# Designing a nanobody against a ribosome silencing factor

The surface covered by the nanobody combined a sheet, an adjoining helical stretch and nearby loops of the ribosome silencing factor from Desulfurella. It offered aromatic and aliphatic side chains, bordered by acidic ones. All structures and binding effects described here came from computation and are not experimental findings.

Target sequence: MNEILNILCEKKIENIKIIDMRRIQVLFDYFIIGTSNSLNQSLACIDELDKLNAINHVESDDKGDWILIDTGSTIVHLFSESKRKEIDLEYLWKDMPIETFKCK

Starting nanobody sequence: QVKLEESGGGLVQAGRSLRLSCAASEHLSSSFSVGWFRQAPGKERESVAVILVRYNGISYADSVKGRFTISRDNAKKTLYLQMNSLKPEDTAVYYCAALRIGSSNPYSWGQGTQVTVSS

In silico complex, binder last:
Amino acid sequence: MNEILNILCEKKIENIKIIDMRRIQVLFDYFIIGTSNSLNQSLACIDELDKLNAINHVESDDKGDWILIDTGSTIVHLFSESKRKEIDLEYLWKDMPIETFKCK
Amino acid sequence: QVKLEESGGGLVQAGRSLRLSCAASEHLSSSFSVGWFRQAPGKERESVAVILVRYNGISYADSVKGRFTISRDNAKKTLYLQMNSLKPEDTAVYYCAALRIGSSNPYSWGQGTQVTVSS
Repeated sequence: MNEILNILCEKKIENIKIIDMRRIQVLFDYFIIGTSNSLNQSLACIDELDKLNAINHVESDDKGDWILIDTGSTIVHLFSESKRKEIDLEYLWKDMPIETFKCK
Repeated sequence: QVKLEESGGGLVQAGRSLRLSCAASEHLSSSFSVGWFRQAPGKERESVAVILVRYNGISYADSVKGRFTISRDNAKKTLYLQMNSLKPEDTAVYYCAALRIGSSNPYSWGQGTQVTVSS
């Protein structure tokens, strides 16, 4: 997970939240949610994660405004700012522990 | 676009049970999540129970844990909400919703079904 967070920070992904999903009995541990300002920024994150052989699956809407990157134990959601507000996964999962991650 | 239709609402005495159904026009397996939401008069819509489809993860609002059970029948394209030990504060319009990645309208909502719990 730290390598994923480092890549997101290096690529200037904003407002990173970590949702601890472990108390619902699923095969992964965390959602990471972040705001991406462009498709190119999101693709740069995917390229770096791919170099780590970390990616199991990628799903995206047509415009890249919501990109899901499945890394096994961690599921990364990259949103445009407007799509993040529209979908509002943080509200949907508000009963789970949520942590704000601050990049250094 | 998936179309959703709720049924099973009604008037019921506190302490009794209801089962809501949501019929979908398409298989629910293609959704990121599916769930039940409710809106009481003068309040914002709130989530009640949600399934993460790919991962079979289920989350409940704290107010309904242990009383409500969400389930689905993929062959029938149907989502269910079993509501036990109903309380007057459960009175609301209940909505079925599906959330899909890759749709221009990522949320699909049903029209809602009224549940009224009398004391």

Residues are numbered sequentially along each chain, without an antibody numbering scheme. The starting design served as the current lead until a candidate displaced it.

## The helical stretch and the binding loops

The first candidate had tryptophan in place of Tyr107, in the binder's CDR3, and its predicted affinity was higher. Tyrosine had packed against the target's Ile87 and hydrogen-bonded to its backbone. Tryptophan kept that bond but rested on Leu92, while the binder's Ser104 gained a backbone hydrogen bond to the target's Lys83. The larger ring probably covered the nonpolar helix surface better. This became the current lead.

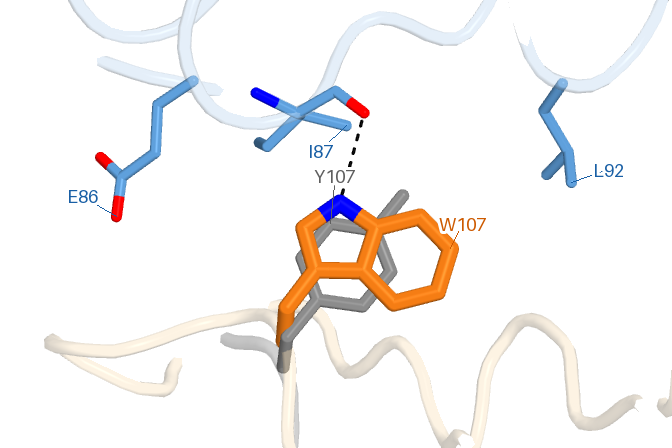
Tryptophan (orange) in place of Tyr107 (gray), with the target's Glu86, Ile87 and Leu92 (blue). Each close-up shows one of several predicted models, with close polar atoms joined by dashes; the text goes by what most predictions agree on, which may be fewer bonds.

Proline in place of Ile58, in CDR2, made binding far less likely, by the model. Isoleucine had only grazed the target's Ile24, yet the candidate could not be placed reliably on the target. So faint a contact did not explain this. Proline restricts the backbone and lacks an amide hydrogen, so it may have distorted the binder.

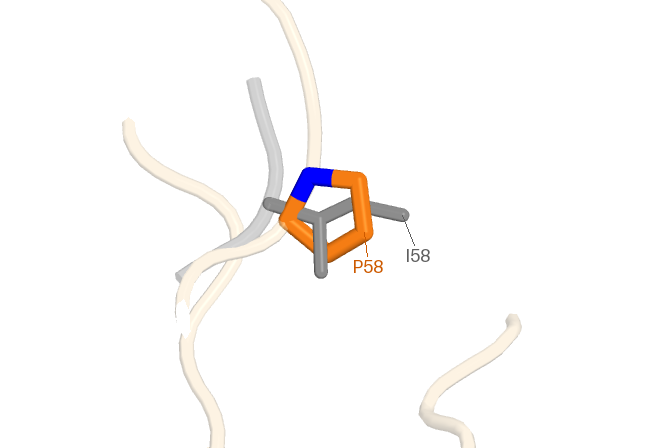
Proline in place of Ile58, overlaid on the earlier pose, with no target residue near enough to draw.

Valine in place of Gly102, in CDR3, was expected to enhance affinity. Glycine had brushed the target's Ser60 and Asp61, and valine only brushed Asp61 and Lys83. Its neighbors changed more: the binder's Ile101 reached Asp61, while Ser103 bonded to the backbone of Asp62 and took over the Lys83 bond from Ser104. The binder's Lys65 also no longer lay near the target's like-charged Arg23. Valine may have settled the loop into a better shape, and the candidate became the current lead.

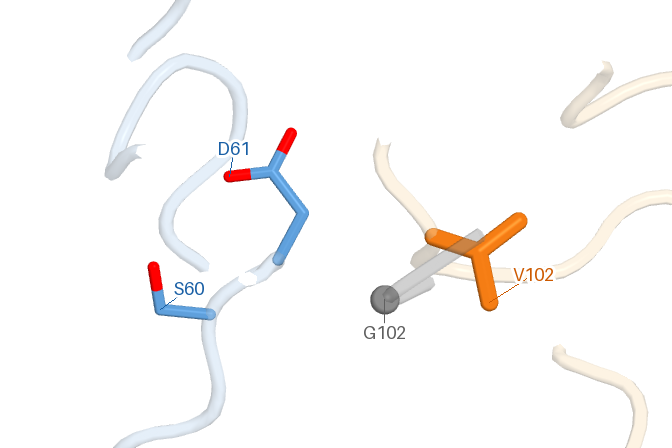
Valine in place of Gly102, with the target's Ser60 and Asp61.

## CDR2 and the aromatic patch

Arginine in place of Leu52, in CDR2, was predicted to destabilize the complex severely. Leucine had nestled against the target's Phe28, Phe31 and Trp93. In a different pose, arginine retained only Phe28 of these, forming a salt bridge with Asp70 and hydrogen bonds to the backbone of Leu27 and Gly72. These polar gains apparently could not repay the lost hydrophobic packing.

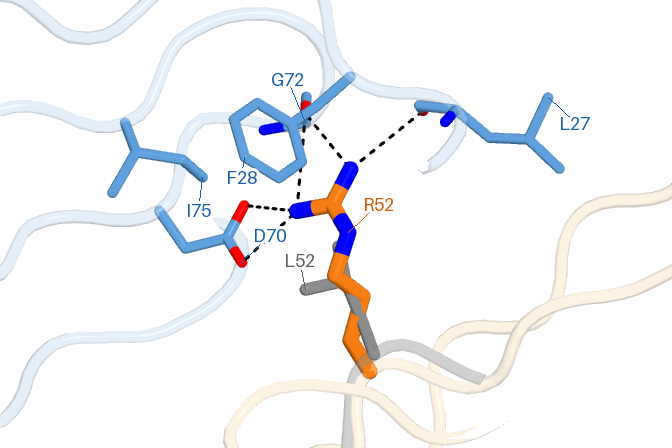
Arginine in place of Leu52, with the old binder overlaid on the new pose and the target's Leu27, Phe28, Asp70, Gly72 and Ile75.

With phenylalanine in place of both Tyr55 in CDR2 and Val102, predicted affinity was much lower. Lacking the hydroxyl, Phe55 lost the hydrogen bond to the target's Asp70, though it kept Phe28 and Ile75 and added Phe31. Phe102 lay against the target's Glu59, Ser60 and Asp61, all of which the binder's Ile101 lost. The bulky ring may have crowded out its neighbor, but the two replacements could not be judged separately.

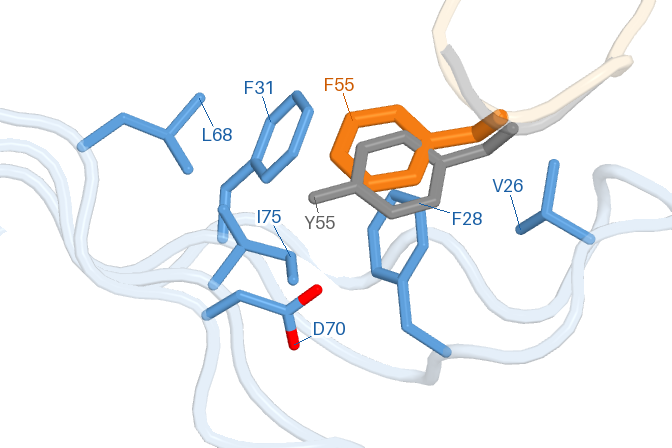
Phenylalanine in place of Tyr55, with the target's Val26, Phe28, Phe31, Leu68, Asp70 and Ile75.

Histidine in place of Ser59, in CDR2, was predicted to be harmless but no improvement. Serine had touched the target's Trp93, and histidine added Ile24 and Met96. The cost of partly burying a polar ring may have offset the wider contact, and the current lead stayed.

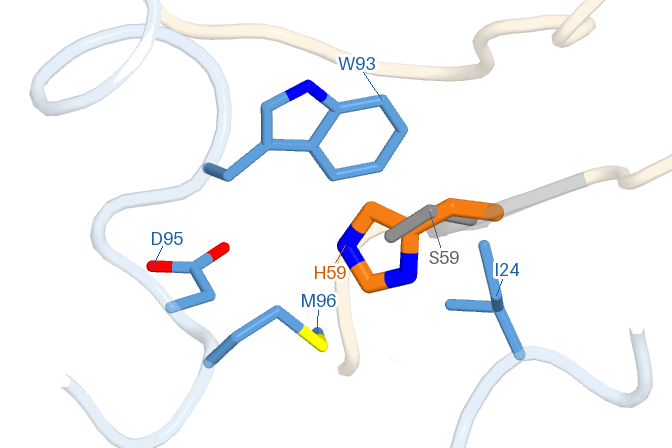
Histidine in place of Ser59, with the target's Ile24, Trp93, Asp95 and Met96.

Leucine in place of Ile58 left predicted affinity about the same and was not adopted. Both isomers merely skimmed the target's Ile24, so moving the branch changed little at the interface.

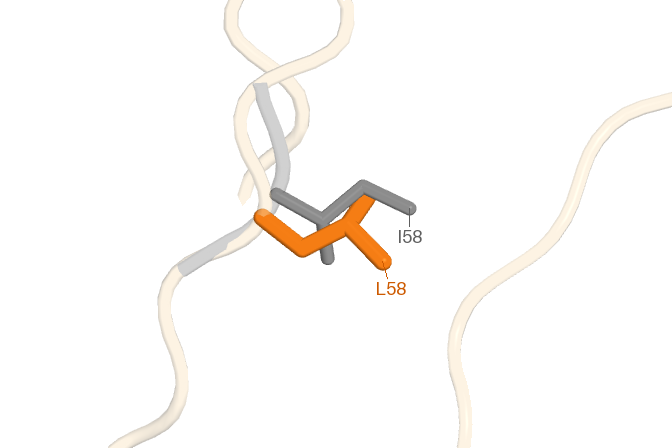
Leucine in place of Ile58, with no target residue close enough to appear.

A candidate with valine in place of Tyr55 and methionine in place of Ser103 was much less likely to bind, by the model. No dependable pose emerged. Valine removed the ring that had met the target's Phe28 and Ile75 and the hydroxyl that had bonded to Asp70. Methionine replaced a small polar residue that had bonded to Asp62 and Lys83. Either change could have been responsible.

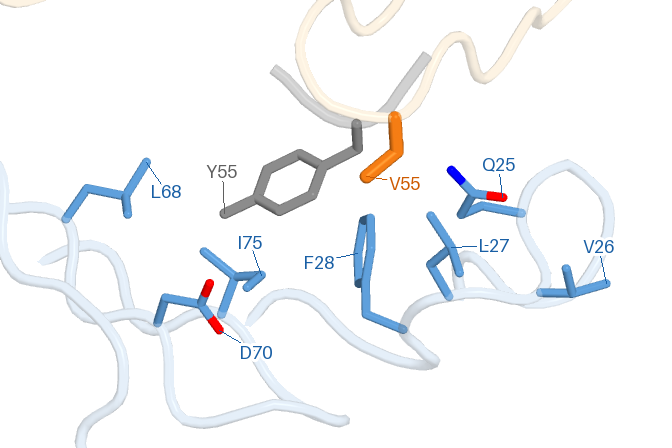
Valine in place of Tyr55, with target residues including Val26, Phe28, Asp70 and Ile75.

Tryptophan in place of Tyr55, together with asparagine in place of Ser59, was predicted to stabilize the complex. Trp55 kept the target's Phe28 and Ile75 and added Val26. It gave up the hydrogen bond to Asp70, but the binder's Arg54 formed a salt bridge with that residue. Asn59 kept Trp93 and added Ile24. Broader packing and a new partner for Asp70 plausibly helped, although neither replacement was tested alone. Both entered the current lead.

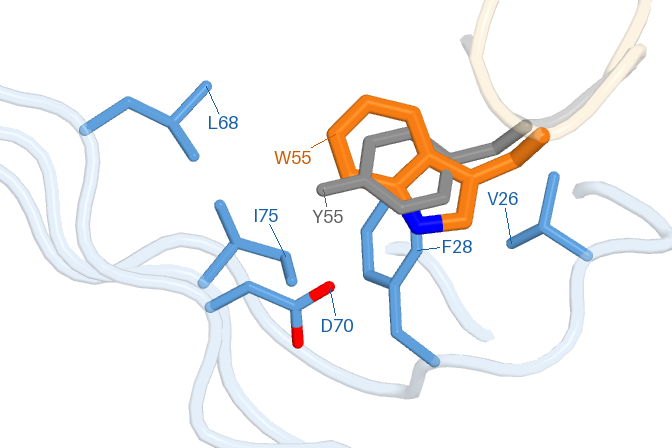
Tryptophan in place of Tyr55, with the target's Val26, Phe28, Leu68, Asp70 and Ile75.

## The rim and the center of the interface

Valine in place of Ile58, combined with arginine in place of Pro106 in CDR3, was expected to reduce affinity sharply. Position 58 remained at the fringe of the target's Ile24. Proline had packed against the target's Glu86 and Ile87, whereas arginine hardly reached them, despite a charge complementary to Glu86. The binder's Asn105 gained a hydrogen bond to Asp61, but Ser103 lost its bonds to Asp62 and Lys83. This suggested a rearranged CDR3, without clearing the valine of blame.

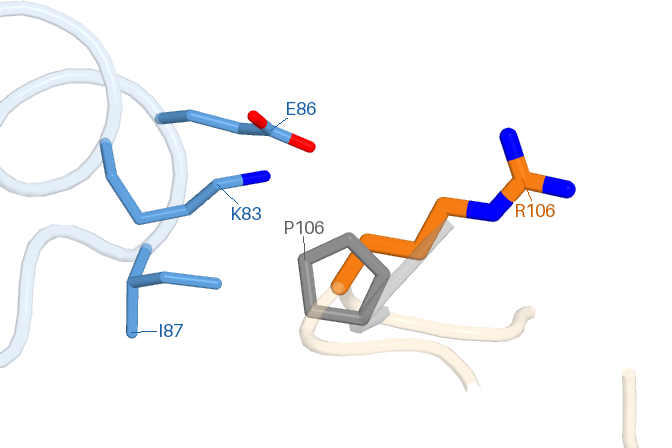
Arginine in place of Pro106, with the target's Lys83, Glu86 and Ile87.

Histidine in place of Asn59 was predicted to be neutral and was not kept. It retained the target's Ile24 and Trp93 and added Met96. As before, reaching that methionine brought no evident benefit.

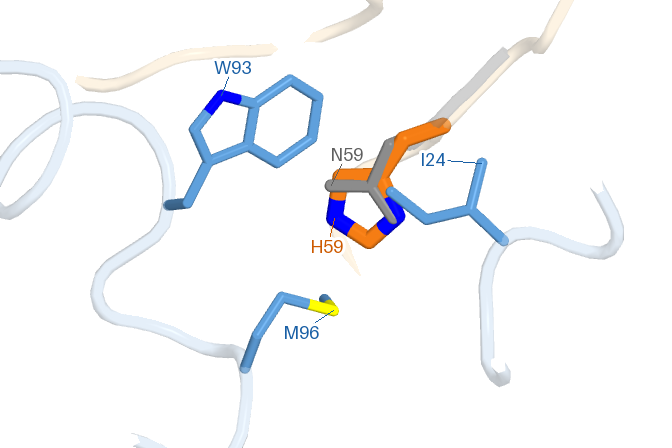
Histidine in place of Asn59, with the target's Ile24, Trp93 and Met96.

Asparagine in place of Leu52 lowered predicted affinity. It still touched the target's Trp93 but lost Phe28 and Phe31, and the binder's Arg54 let go of His57 while gaining a salt bridge with Glu59. Although close to leucine in size, a polar amide was probably a poor match for these aromatic rings.

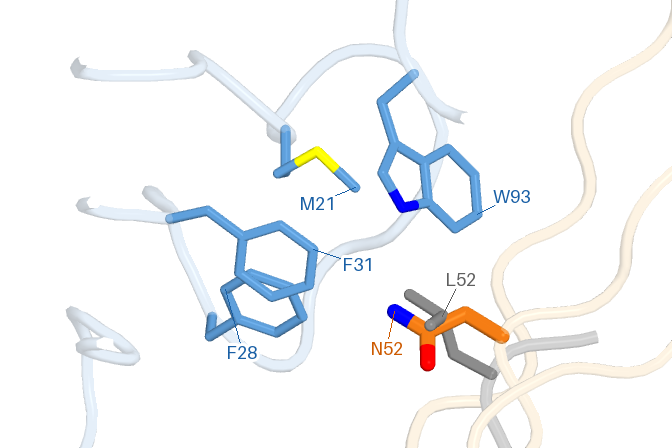
Asparagine in place of Leu52, with the target's Met21, Phe28, Phe31 and Trp93.

## The face of the sheet

Tyrosine in place of Phe32, in CDR1, and leucine in place of Ile101 were together predicted to be very harmful. Phenylalanine had packed against the target's Trp66, Leu68 and His77, while tyrosine made no lasting contact. Isoleucine had spanned Glu59, Ser60, Asp61, Trp66 and Leu68, of which leucine kept only Trp66. The binder's Leu52 also lost both target phenylalanines. An added hydroxyl, a shifted branch, or both seemed to have upset a close fit.

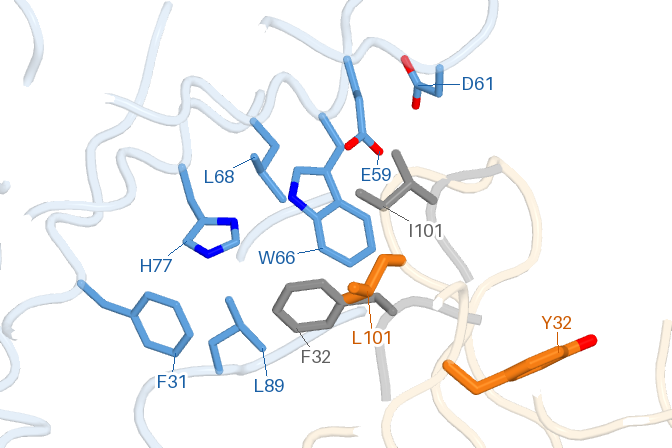
Leucine in place of Ile101 and tyrosine in place of Phe32, with target residues including Glu59, Trp66, Leu68 and His77.

Predicted affinity was also far lower with methionine in place of Leu99, in CDR3, and phenylalanine in place of Ile101. Met99 kept the target's Trp66 and Ile87 and added Leu89, while Phe101 kept all of isoleucine's partners except Asp61. These modest changes did not account for so large a drop, and neither replacement could be singled out.

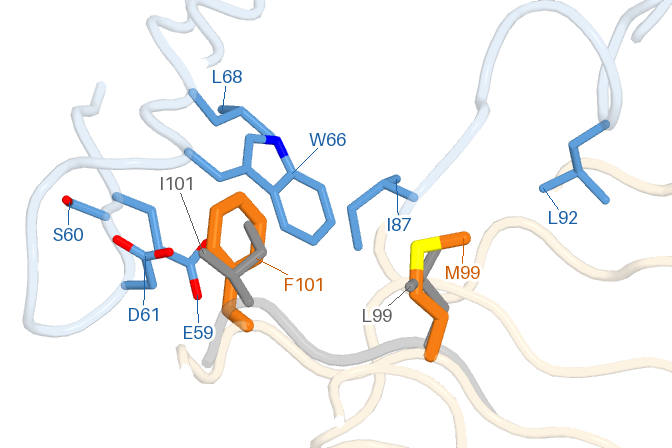
Phenylalanine in place of Ile101 and methionine in place of Leu99, with target residues including Asp61, Trp66, Leu68 and Ile87.

## The flanks and the aromatic patch

Valine in place of Asn59, with methionine in place of Trp107, was predicted to destabilize the complex greatly. Valine preserved the contacts with the target's Ile24 and Trp93. Methionine held no steady contact, forfeiting the packing on Leu92 and the bond to the Ile87 backbone, and the binder's Arg54, Ile101 and Ser103 lost contacts too. Removing the rigid ring was the likelier cause, though this was not isolated.

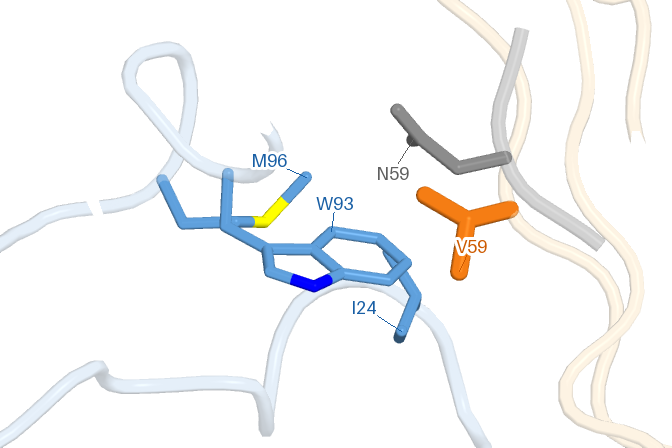
Valine in place of Asn59, with the target's Ile24, Trp93 and Met96.

Arginine in place of Trp55 and proline in place of Val102 gave a candidate far less likely to bind, by the model. Its position on the target was uncertain. Arginine put a charge where a ring had covered the target's Val26, Phe28 and Ile75. Valine had made little contact, but proline could have bent CDR3 out of shape, so either replacement might have done the damage.

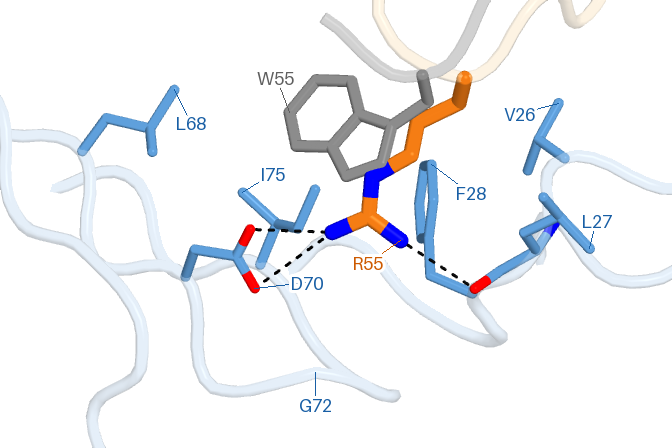
Arginine in place of Trp55, with target residues including Val26, Phe28, Asp70 and Ile75.

Leucine in place of Ile58, now tried alongside Trp55 and Asn59, again made no real difference to predicted affinity. Like isoleucine, it had only glancing contact with the target's Ile24, and the current lead stood.

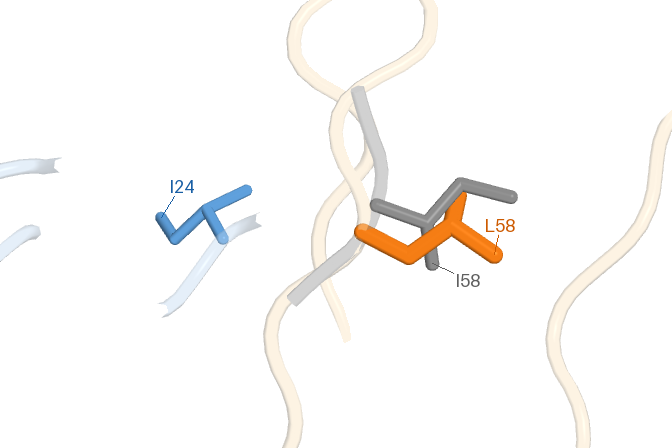
Leucine in place of Ile58, with the target's Ile24.

Serine in place of Leu52 was expected to reduce affinity greatly. Like asparagine, it kept the target's Trp93 but lost Phe28 and Phe31. Being smaller as well as polar, it probably left more of the patch unfilled, which could explain the steeper predicted penalty.

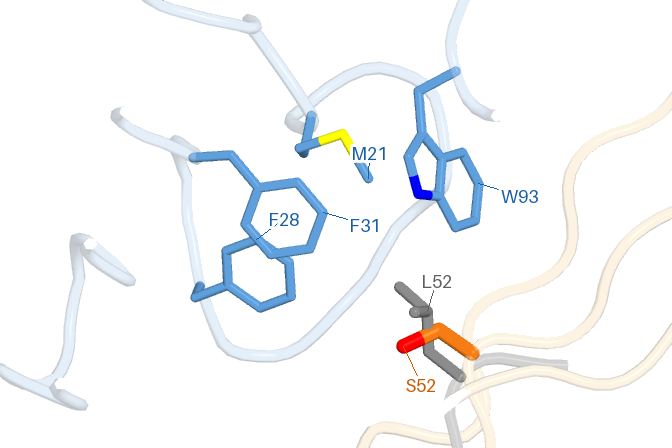
Serine in place of Leu52, with the target's Met21, Phe28, Phe31 and Trp93.

## The whole interface

The best design carried tryptophan in place of Tyr55 and Tyr107, asparagine in place of Ser59 and valine in place of Gly102. Its predicted affinity was far higher than that of the starting nanobody, and its interface was modelled with confidence.

Final nanobody sequence: QVKLEESGGGLVQAGRSLRLSCAASEHLSSSFSVGWFRQAPGKERESVAVILVRWNGINYADSVKGRFTISRDNAKKTLYLQMNSLKPEDTAVYYCAALRIVSSNPWSWGQGTQVTVSS

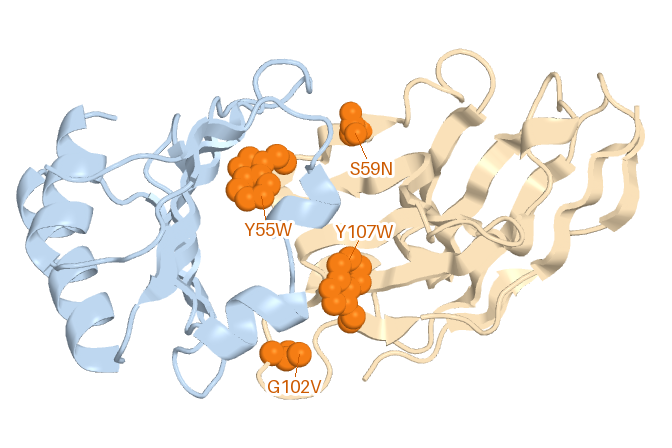
The final complex, with the target in pale blue, the binder in pale orange and the replaced side chains as orange spheres.

The predictions favored a binder that covered this target's nonpolar patches with well-fitted side chains. The clearest cases were leucine at binder position 52, against the target's Phe28, Phe31 and Trp93, and tryptophan at 107, against Leu92 and the Ile87 backbone. Valine at 102 seemed to help through loop shape. Paired replacements suggested, less firmly, a large aromatic at 55 and keeping Phe32, Leu99 and Ile101 around the target's Trp66, with Pro106 against the helix.

At the polar rim, the preferred model paired the binder's Arg54 with the target's His57 and Asp70, and Ser103 with Asp62, Lys63 and Lys83. Binder position 59 tolerated serine, asparagine or histidine, and 58 accepted isoleucine or leucine. The predictions argued against polar or charged side chains at 52, proline at 58, and combinations that disturbed the fit of CDR3 or removed the rings at 55 and 107.